# Designing a minibinder against a DUF3775 protein

The target is a DUF3775 domain-containing protein from *Pigmentiphaga litoralis*.

Target sequence: MSDVISPTLRRFLDQLIAIDARKHHVDAAGLASAASVAATAGDSADAAIAAPRTTLDVLDALPNDDVCRVAALTWVGRGDFPTFAEAYDYAKLDLQIRGKGTLIATIVQKPLFELVPAALRKLKLV

Starting binder sequence: SEAELLVREIIEKYRETGADLDELRPFLWRAINRQYPGLSKEEKTRLFKEAAKRIEEYFRKNA

In silico complex, binder last:
């Protein structure tokens, strides 16, 4: 089970959770807003004109198998499948039928900040 | 047909639970595996595609 979520994928999952939490106005740590809001635009002086990275941007950068793993986690987190293996097999089928773009669209519409952590807890990966 | 029976079951699930298409599609796949375990993956996939298409048409017409 743990071998299907690589350290690289885990970093992307953490990014997806954080981005989605900010979209729903939920801090991952549950903190009051930090005074360092000036850093929200990024590291450079010109970052204020750059669009923030979205969950779509993160998912578009992933290989197909990892998109399927993210989709599978969202379904496990919601309880649609009892195991990751079954959810992953379905995600691969869905990718084959509808394509990467459509599968990503279904993922970005979900509350990733709730579903991904829920799946990781169910699978004992946290 | 098998597709018609599956679609009827899925619409019943929707009426009972208010499930959206994102939930109904995994449910459909699981129903195919439960009701038709002897079909090959290719046959199950074809049945899934047919039934899923009809379900999507149902929601488009009844939205």
């Amino acid at each position: 089970m743990s071998d299907v979520i690589s350290p690289t994928l885990r970093r992307f999952l953490d990014q997806l959770i954080a981005i989605d939490a900010r979209k729903h106005h939920v801090d991952a740590a549950g903190l009051a807003s930090a005074a360092s809001v000036a850093a929200t635009a990024g590291d450079s002086a010109d970052a204020a004109i750059a669009a923030p990275r979205t969950t779509l941007d993160v998912l578009d950068a992933l290989p197909n198998d990892d998109v399927c793993r993210v989709a599978a986690l969202t379904w496990v987190g919601r309880g649609d499948f009892p195991t990751f293996a079954e959810a992953y097999d379905y995600a691969k089928l869905d990718l084959q039928i509808r394509g990467k773009g459509t599968l990503i669209a279904t993922i970005v519409q979900k509350p990733l900040f709730e579903l991904v952590p829920a799946a990781l807890r169910k699978l004992k990966l946290v | 047909s098998e597709a018609e029976l599956l679609v009827r079951e899925i619409i019943e699930k929707y009426r009972e639970t208010g499930a959206d298409l994102d939930e109904l599609r995994p449910f459909l796949w699981r129903a195919i595996n439960r009701q038709y375990p002897g079909l090959s993956k290719e046959e199950k996939t074809r049945l899934f595609k047919e039934a899923a298409k009809r379900i999507e048409e149902y929601f488009r017409k009844n939205a």

All structures here are computed models of the complex, and all binding outcomes are predictions drawn from them, not measurements.

## Helix 2 and the target's aromatic residues

Round 1 makes P26W, W29Y and R30H in helix 2 of the starting binder, our first reference. Pro26 rests against target Trp75, Phe81 and Tyr90, and Trp29 against Tyr90 and Leu93. Arg30 touches target Phe81 and hydrogen-bonds to the Asp80 backbone. Together, the mutations greatly weaken predicted affinity. The model cannot place this binder reliably, so contacts offer no explanation, and the reference stands.

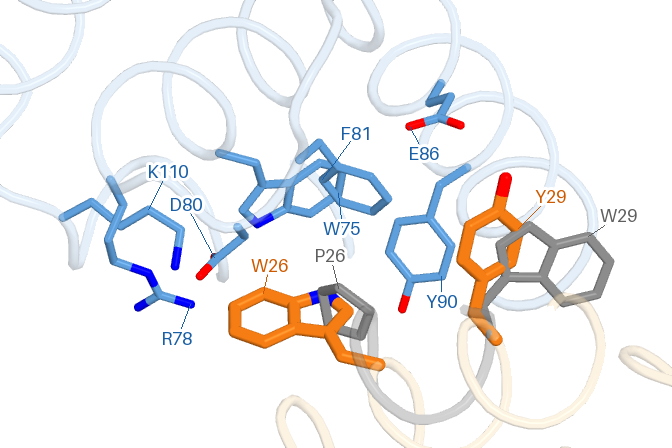
P26W and W29Y near target Trp75, Phe81 and Tyr90, with old side chains gray, new ones orange and target residues blue. Only one of the repeated predictions is pictured each time, with dashes for its possible hydrogen bonds; a bond that most other predictions lack is treated as absent in the text.

Round 2 pairs E23F with P26I. Glu23 sits near the like-charged target Asp80, and Pro26 lies against the aromatic trio. The pair is predicted to improve binding, and this design becomes the reference. Ile26 keeps all three aromatic contacts and adds Asp80, while Phe23 only grazes Arg78 and Asp80. Binder Asp20 gains a salt bridge to target Arg78, and binder Asp22 trades its hydrogen bond with Arg78 for one with Trp75. Fuller packing and relief of repulsion at position 23 may both contribute.

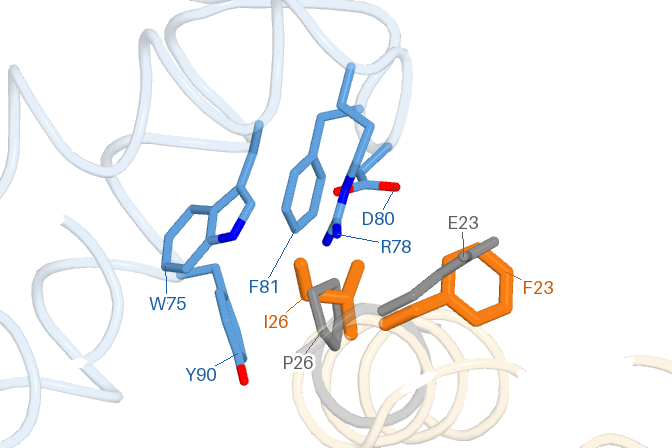
P26I and E23F with target Trp75, Arg78, Asp80, Phe81 and Tyr90.

Round 3 combines A3E, F23T and W29F. Ala3, in helix 1, has no lasting target contact, Phe23 has little, and Trp29 meets target Tyr90 and Leu93. The resulting complex is expected to be tighter, and all three mutations carry forward. Glu3 and Thr23 remain peripheral, but Phe29 adds target Phe81 and Asp89, and binder Phe48 now reaches Leu93. The smaller ring may seat better, though its contribution is not isolated.

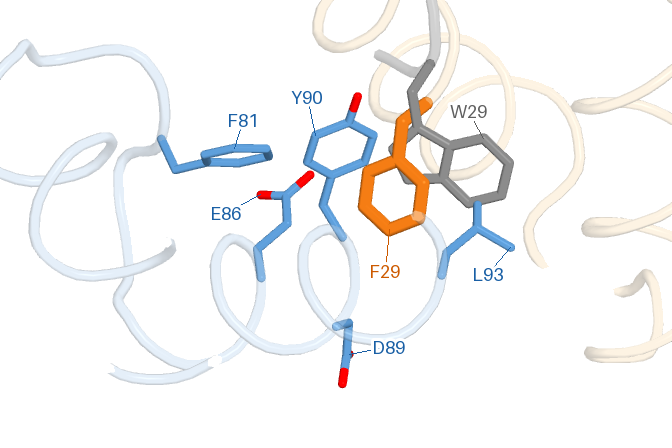
W29F among target Phe81, Asp89, Tyr90 and Leu93.

## Helices 2 and 3 around target Tyr90

Round 4 introduces R25I, I26N and F48L. Arg25 forms a salt bridge with target Asp94 and lies against Arg98, while Ile26 fills the aromatic patch. Phe48, in helix 3, covers target Tyr90, Leu93 and Ile97. When evaluated, the set badly hurts predicted binding and is discarded. No dependable binding mode emerges, so lost charge at 25 and lost hydrophobicity at 26 are only suspects.

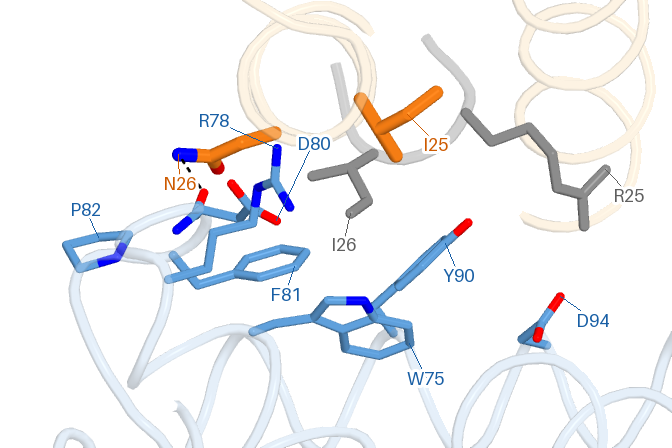
I26N and R25I near target Trp75, Phe81, Tyr90 and Asp94.

Round 5 makes R25Q and F48Y, altering the partner of target Asp94 and the ring beside target Ile97. Taken as a pair, they appear to disfavor binding in the model, and the reference stays. Tyr48 keeps the ring's contacts and adds a hydrogen bond to Tyr90, whereas Gln25 merely brushes Tyr90. Losing the positive charge near Asp94 is the more plausible cost.

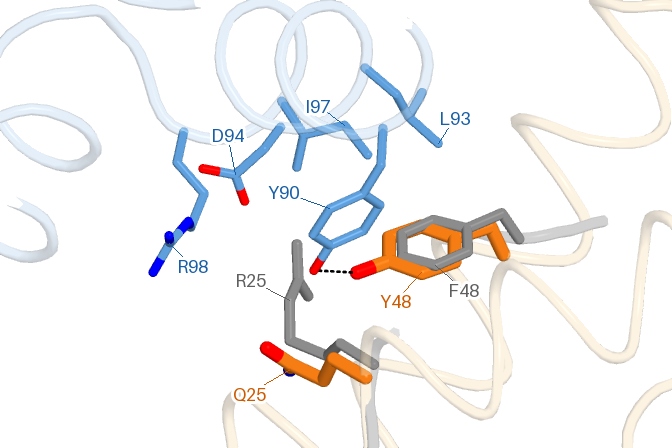
F48Y and R25Q with target Tyr90, Leu93, Asp94, Ile97 and Arg98.

Round 6 applies R25L, I26K and F29Y. Arg25 pairs with target Asp94, while Ile26 and Phe29 share target Phe81 and Tyr90. With these mutations, predicted binding is greatly diminished, and none is kept. Leu25 loses the salt bridge, and Tyr29 exchanges Phe81 for Glu86. Lys26 gains a salt bridge to target Asp80 but brings its charge near Arg78 and into aromatic surroundings, which may outweigh that gain.

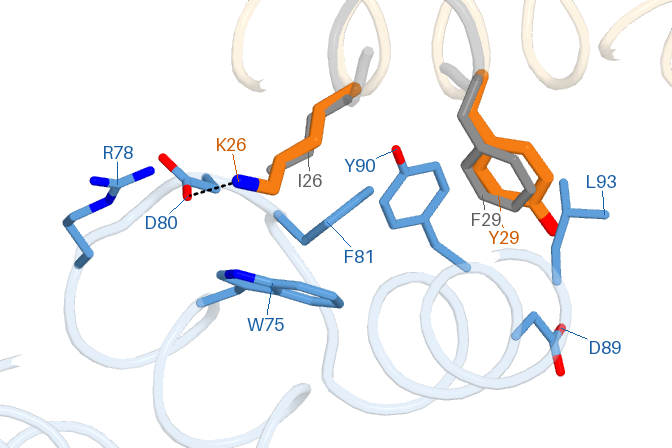
I26K and F29Y near target Trp75, Arg78, Asp80, Phe81 and Tyr90.

Round 7 tests F29V alone, replacing the ring that spans target Phe81, Asp89, Tyr90 and Leu93. It weakens predicted affinity, so Phe29 remains. Valine retains only Phe81 and Tyr90, suggesting that hydrophobicity is not enough here without the reach of a larger side chain.

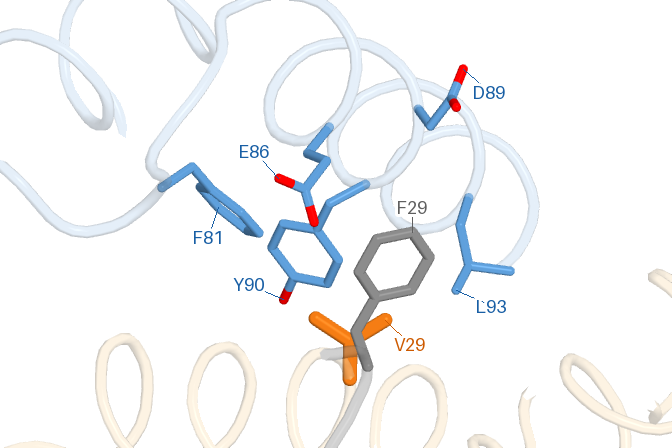
F29V among target Phe81, Asp89, Tyr90 and Leu93.

Round 8 joins R30V to K49R. In the reference, Arg30 touches target Phe81, hydrogen-bonds to the Asp80 backbone and forms a salt bridge with Glu86. Lys49 leans on target Ile97. The pair is predicted to impair binding and is dropped. Arg49 preserves its contact, but Val30 hardly reaches Phe81 and makes neither polar interaction, so position 30 is the likelier cause.

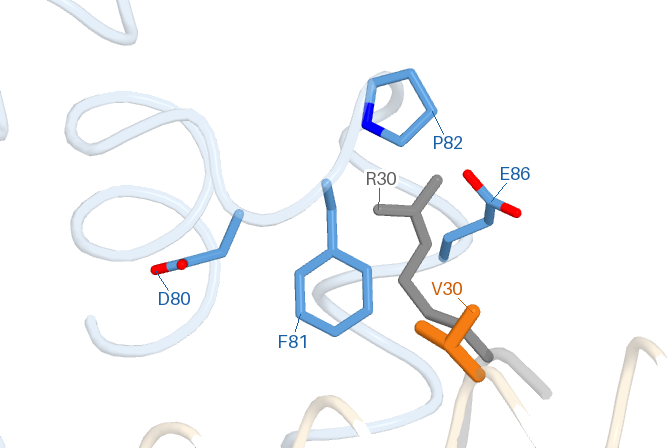
R30V beside target Asp80, Phe81 and Glu86.

## Position 22 and the target's basic residues

Round 9 makes D22E in helix 2. Asp22, which pairs with target Arg78 and Lys110 in the starting model, pairs with Arg98 in the reference. The complex bearing D22E is computed to be tighter and becomes the new reference. Glu22 forms salt bridges with Arg78 and Lys110, and both lies against and hydrogen-bonds to Trp75. One extra methylene apparently lets the carboxylate engage these partners together.

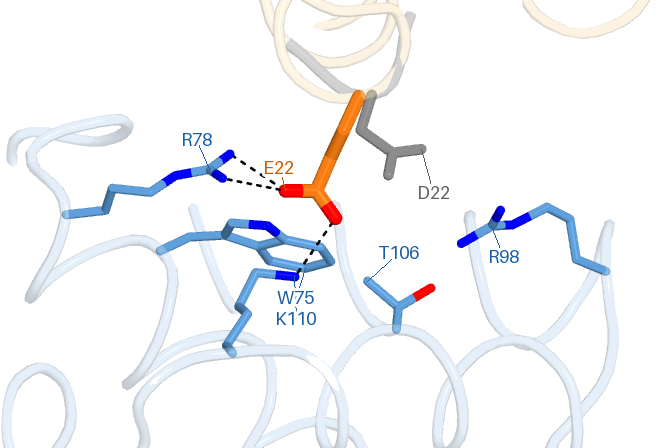
D22E with target Trp75, Arg78, Arg98 and Lys110.

Round 10 tries E22W, exchanging the acid that meets target Trp75, Arg78 and Lys110 for a large ring. On evaluation, it severely hurts predicted binding, and Glu22 stays. Trp22 loses all three partners and only skims Arg98. Bulk seems unable to substitute for charge complementarity.

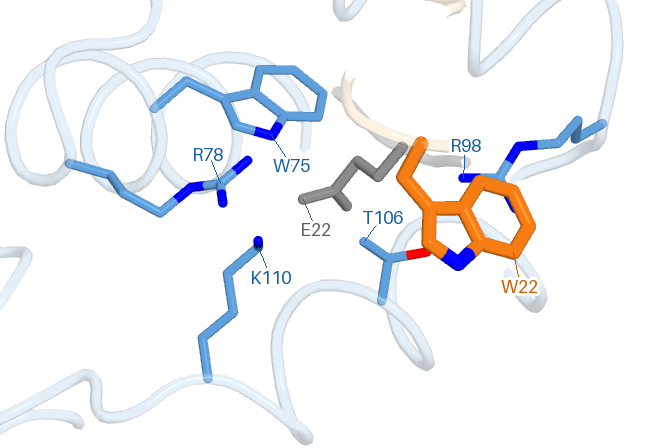
E22W near target Trp75, Arg78, Arg98 and Lys110.

## Across the binding face

Round 11 combines F29M, R30S and K49Q. Phe29 spans target Phe81 to Leu93, Arg30 meets Phe81 and Glu86, and Lys49 touches Ile97. Taken together, the mutations strongly disfavor modeled binding and are rejected. Gln49 still touches Ile97, but Met29 keeps only Tyr90 and Ser30 has no stable contact. Both helix 2 positions let go of Phe81, which may account for much of the loss.

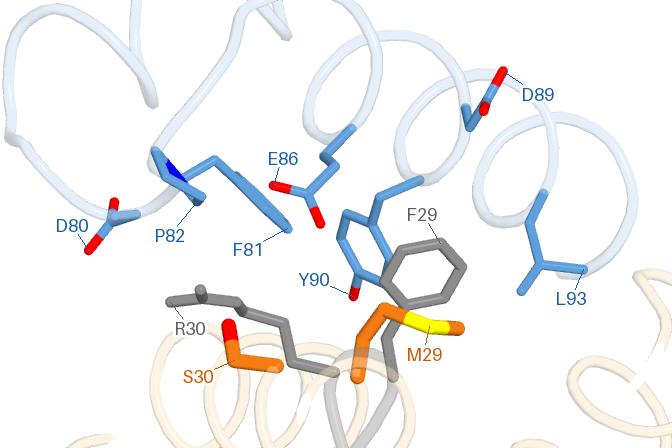
F29M and R30S near target Phe81, Glu86, Tyr90 and Leu93.

Round 12 makes L6I and F48V. Leu6, in helix 1, has no persistent target contact, while Phe48 covers target Tyr90, Leu93 and Ile97. In the presence of both mutations, predicted binding appears essentially unaffected, and the reference is retained. Ile6 stays off the interface, and Val48 keeps Leu93 and Ile97, suggesting that a ring is optional here. The Glu22 hydrogen bond to target Trp75 and the Arg25 salt bridge to target Asp94 also disappear without evident cost.

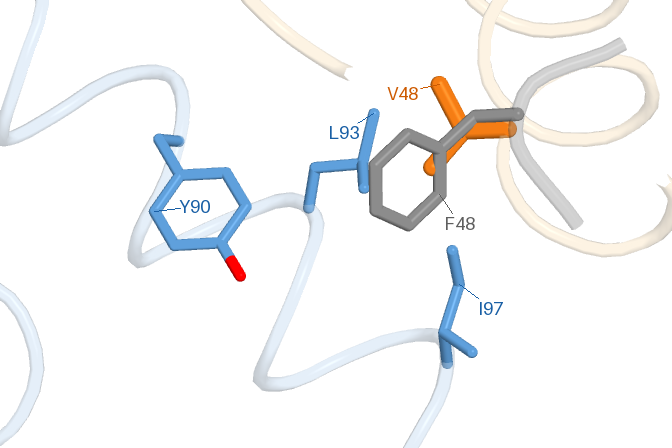
F48V with target Tyr90, Leu93 and Ile97.

Round 13 introduces E22D, F29Q and F48H. Glu22 engages target Trp75, Arg78 and Lys110, and the two phenylalanines share target Tyr90 and Leu93. The set sharply weakens predicted affinity and is not kept. His48 preserves its contacts, but Asp22 returns to Arg98, Gln29 holds only Tyr90, and binder Arg25 loses Asp94. Reversing round 9 probably costs something, and a polar residue at 29 may add to it.

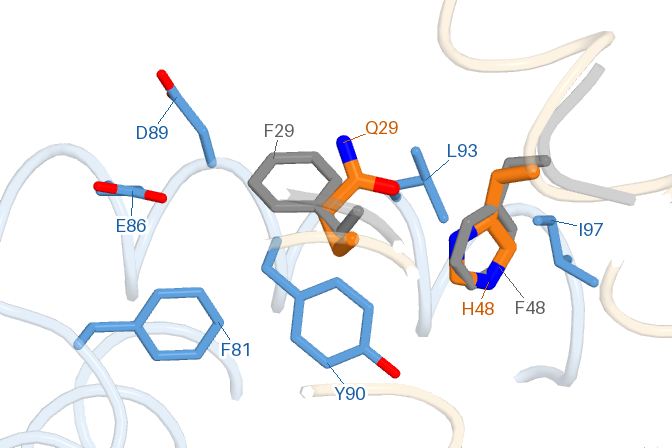
F29Q and F48H among target Phe81, Tyr90, Leu93 and Ile97.

Round 14 tests E22R, reversing the charge that faces target Arg78 and Lys110. It is expected to impair binding severely, so Glu22 remains. Arg22 makes only a hydrogen bond to target Gln109, consistent with a positive side chain being turned away by a positive site.

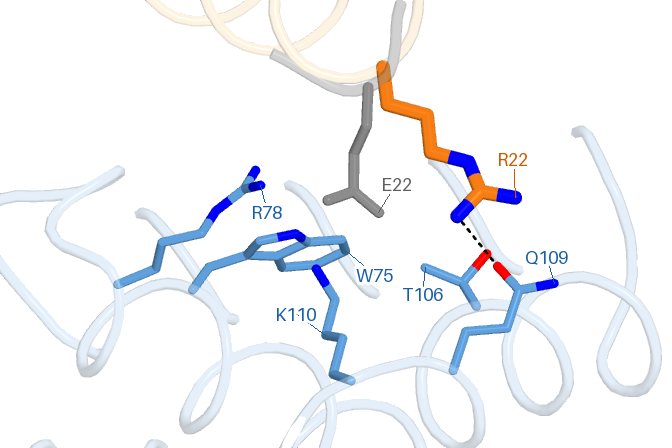
E22R near target Trp75, Arg78, Gln109 and Lys110.

Round 15 combines R25K, F48Y and K49E. Arg25 hydrogen-bonds to target Tyr90 and pairs with Asp94, while Phe48 and Lys49 both touch target Ile97. The complex is predicted to be about as tight as the reference, which stays. Tyr48 again hydrogen-bonds to Tyr90, and Glu49 keeps Ile97. Lys25 remains near Arg98 but forms no salt bridge. Comparison with round 5 hints that positive charge at 25 matters more than a particular bridge, although the backgrounds differ.

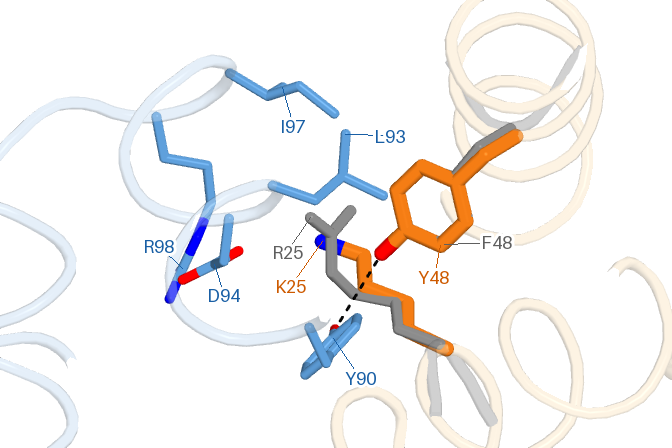
F48Y and R25K with target Tyr90, Leu93, Asp94, Ile97 and Arg98.

Round 16 makes F29Y, adding a hydroxyl to the ring that meets target Phe81, Asp89, Tyr90 and Leu93. Evaluated alone, it neither clearly helps nor hurts predicted binding, and Phe29 is retained. Tyr29 keeps all but Asp89, while binder Glu22 loses its hydrogen bond to Trp75. This tolerance suggests that the accompanying mutations drive the losses in rounds 1 and 6.

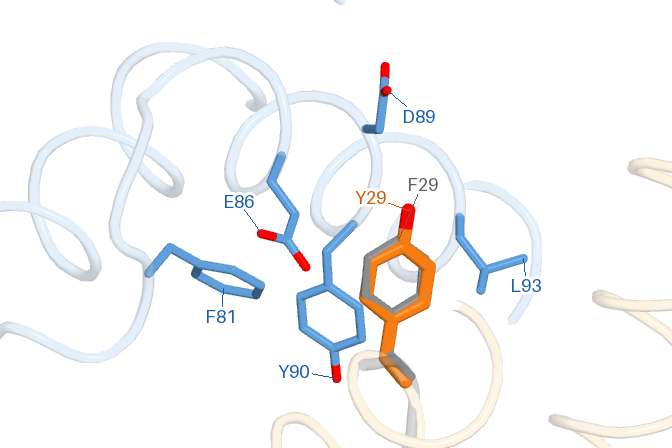
F29Y among target Phe81, Asp89, Tyr90 and Leu93.

## What the target asks of a binder

The best design is the reference from round 9, carrying A3E, D22E, E23T, P26I and W29F. Its interface is modeled with confidence, and it is predicted to bind far better than the starting binder.

Final binder sequence: SEEELLVREIIEKYRETGADLETLRIFLFRAINRQYPGLSKEEKTRLFKEAAKRIEEYFRKNA

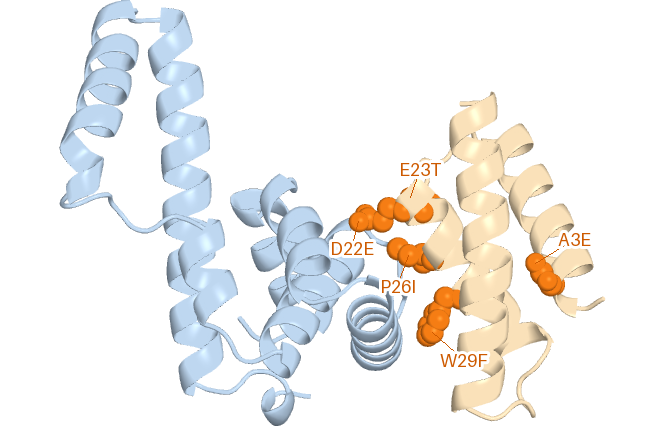
The final complex, with the target pale blue, the binder pale orange and side chains that differ from the start as orange spheres.

The predictions favor a helix 2 with a hydrophobic center and charged flanks. At binder position 22 they favor glutamate, which reaches target Trp75, Arg78 and Lys110. At 29 they favor phenylalanine or tyrosine across target Phe81, Tyr90 and Leu93. With support only from combined mutations, they also favor isoleucine at 26 against the aromatic patch, a positive residue at 25 near target Asp94, and arginine at 30 beside target Phe81 and Glu86.

Helix 3 meets target Leu93 and Ile97 through Thr45, Phe48 and Lys49, and it looks more forgiving: valine or tyrosine at 48 and glutamate at 49 all occur in designs predicted to match the reference.

The predictions argue most directly against tryptophan or arginine at 22 and valine at 29. More tentatively, they advise avoiding polar or very bulky residues at 26, neutral residues at 25, methionine or glutamine at 29, and short side chains at 30.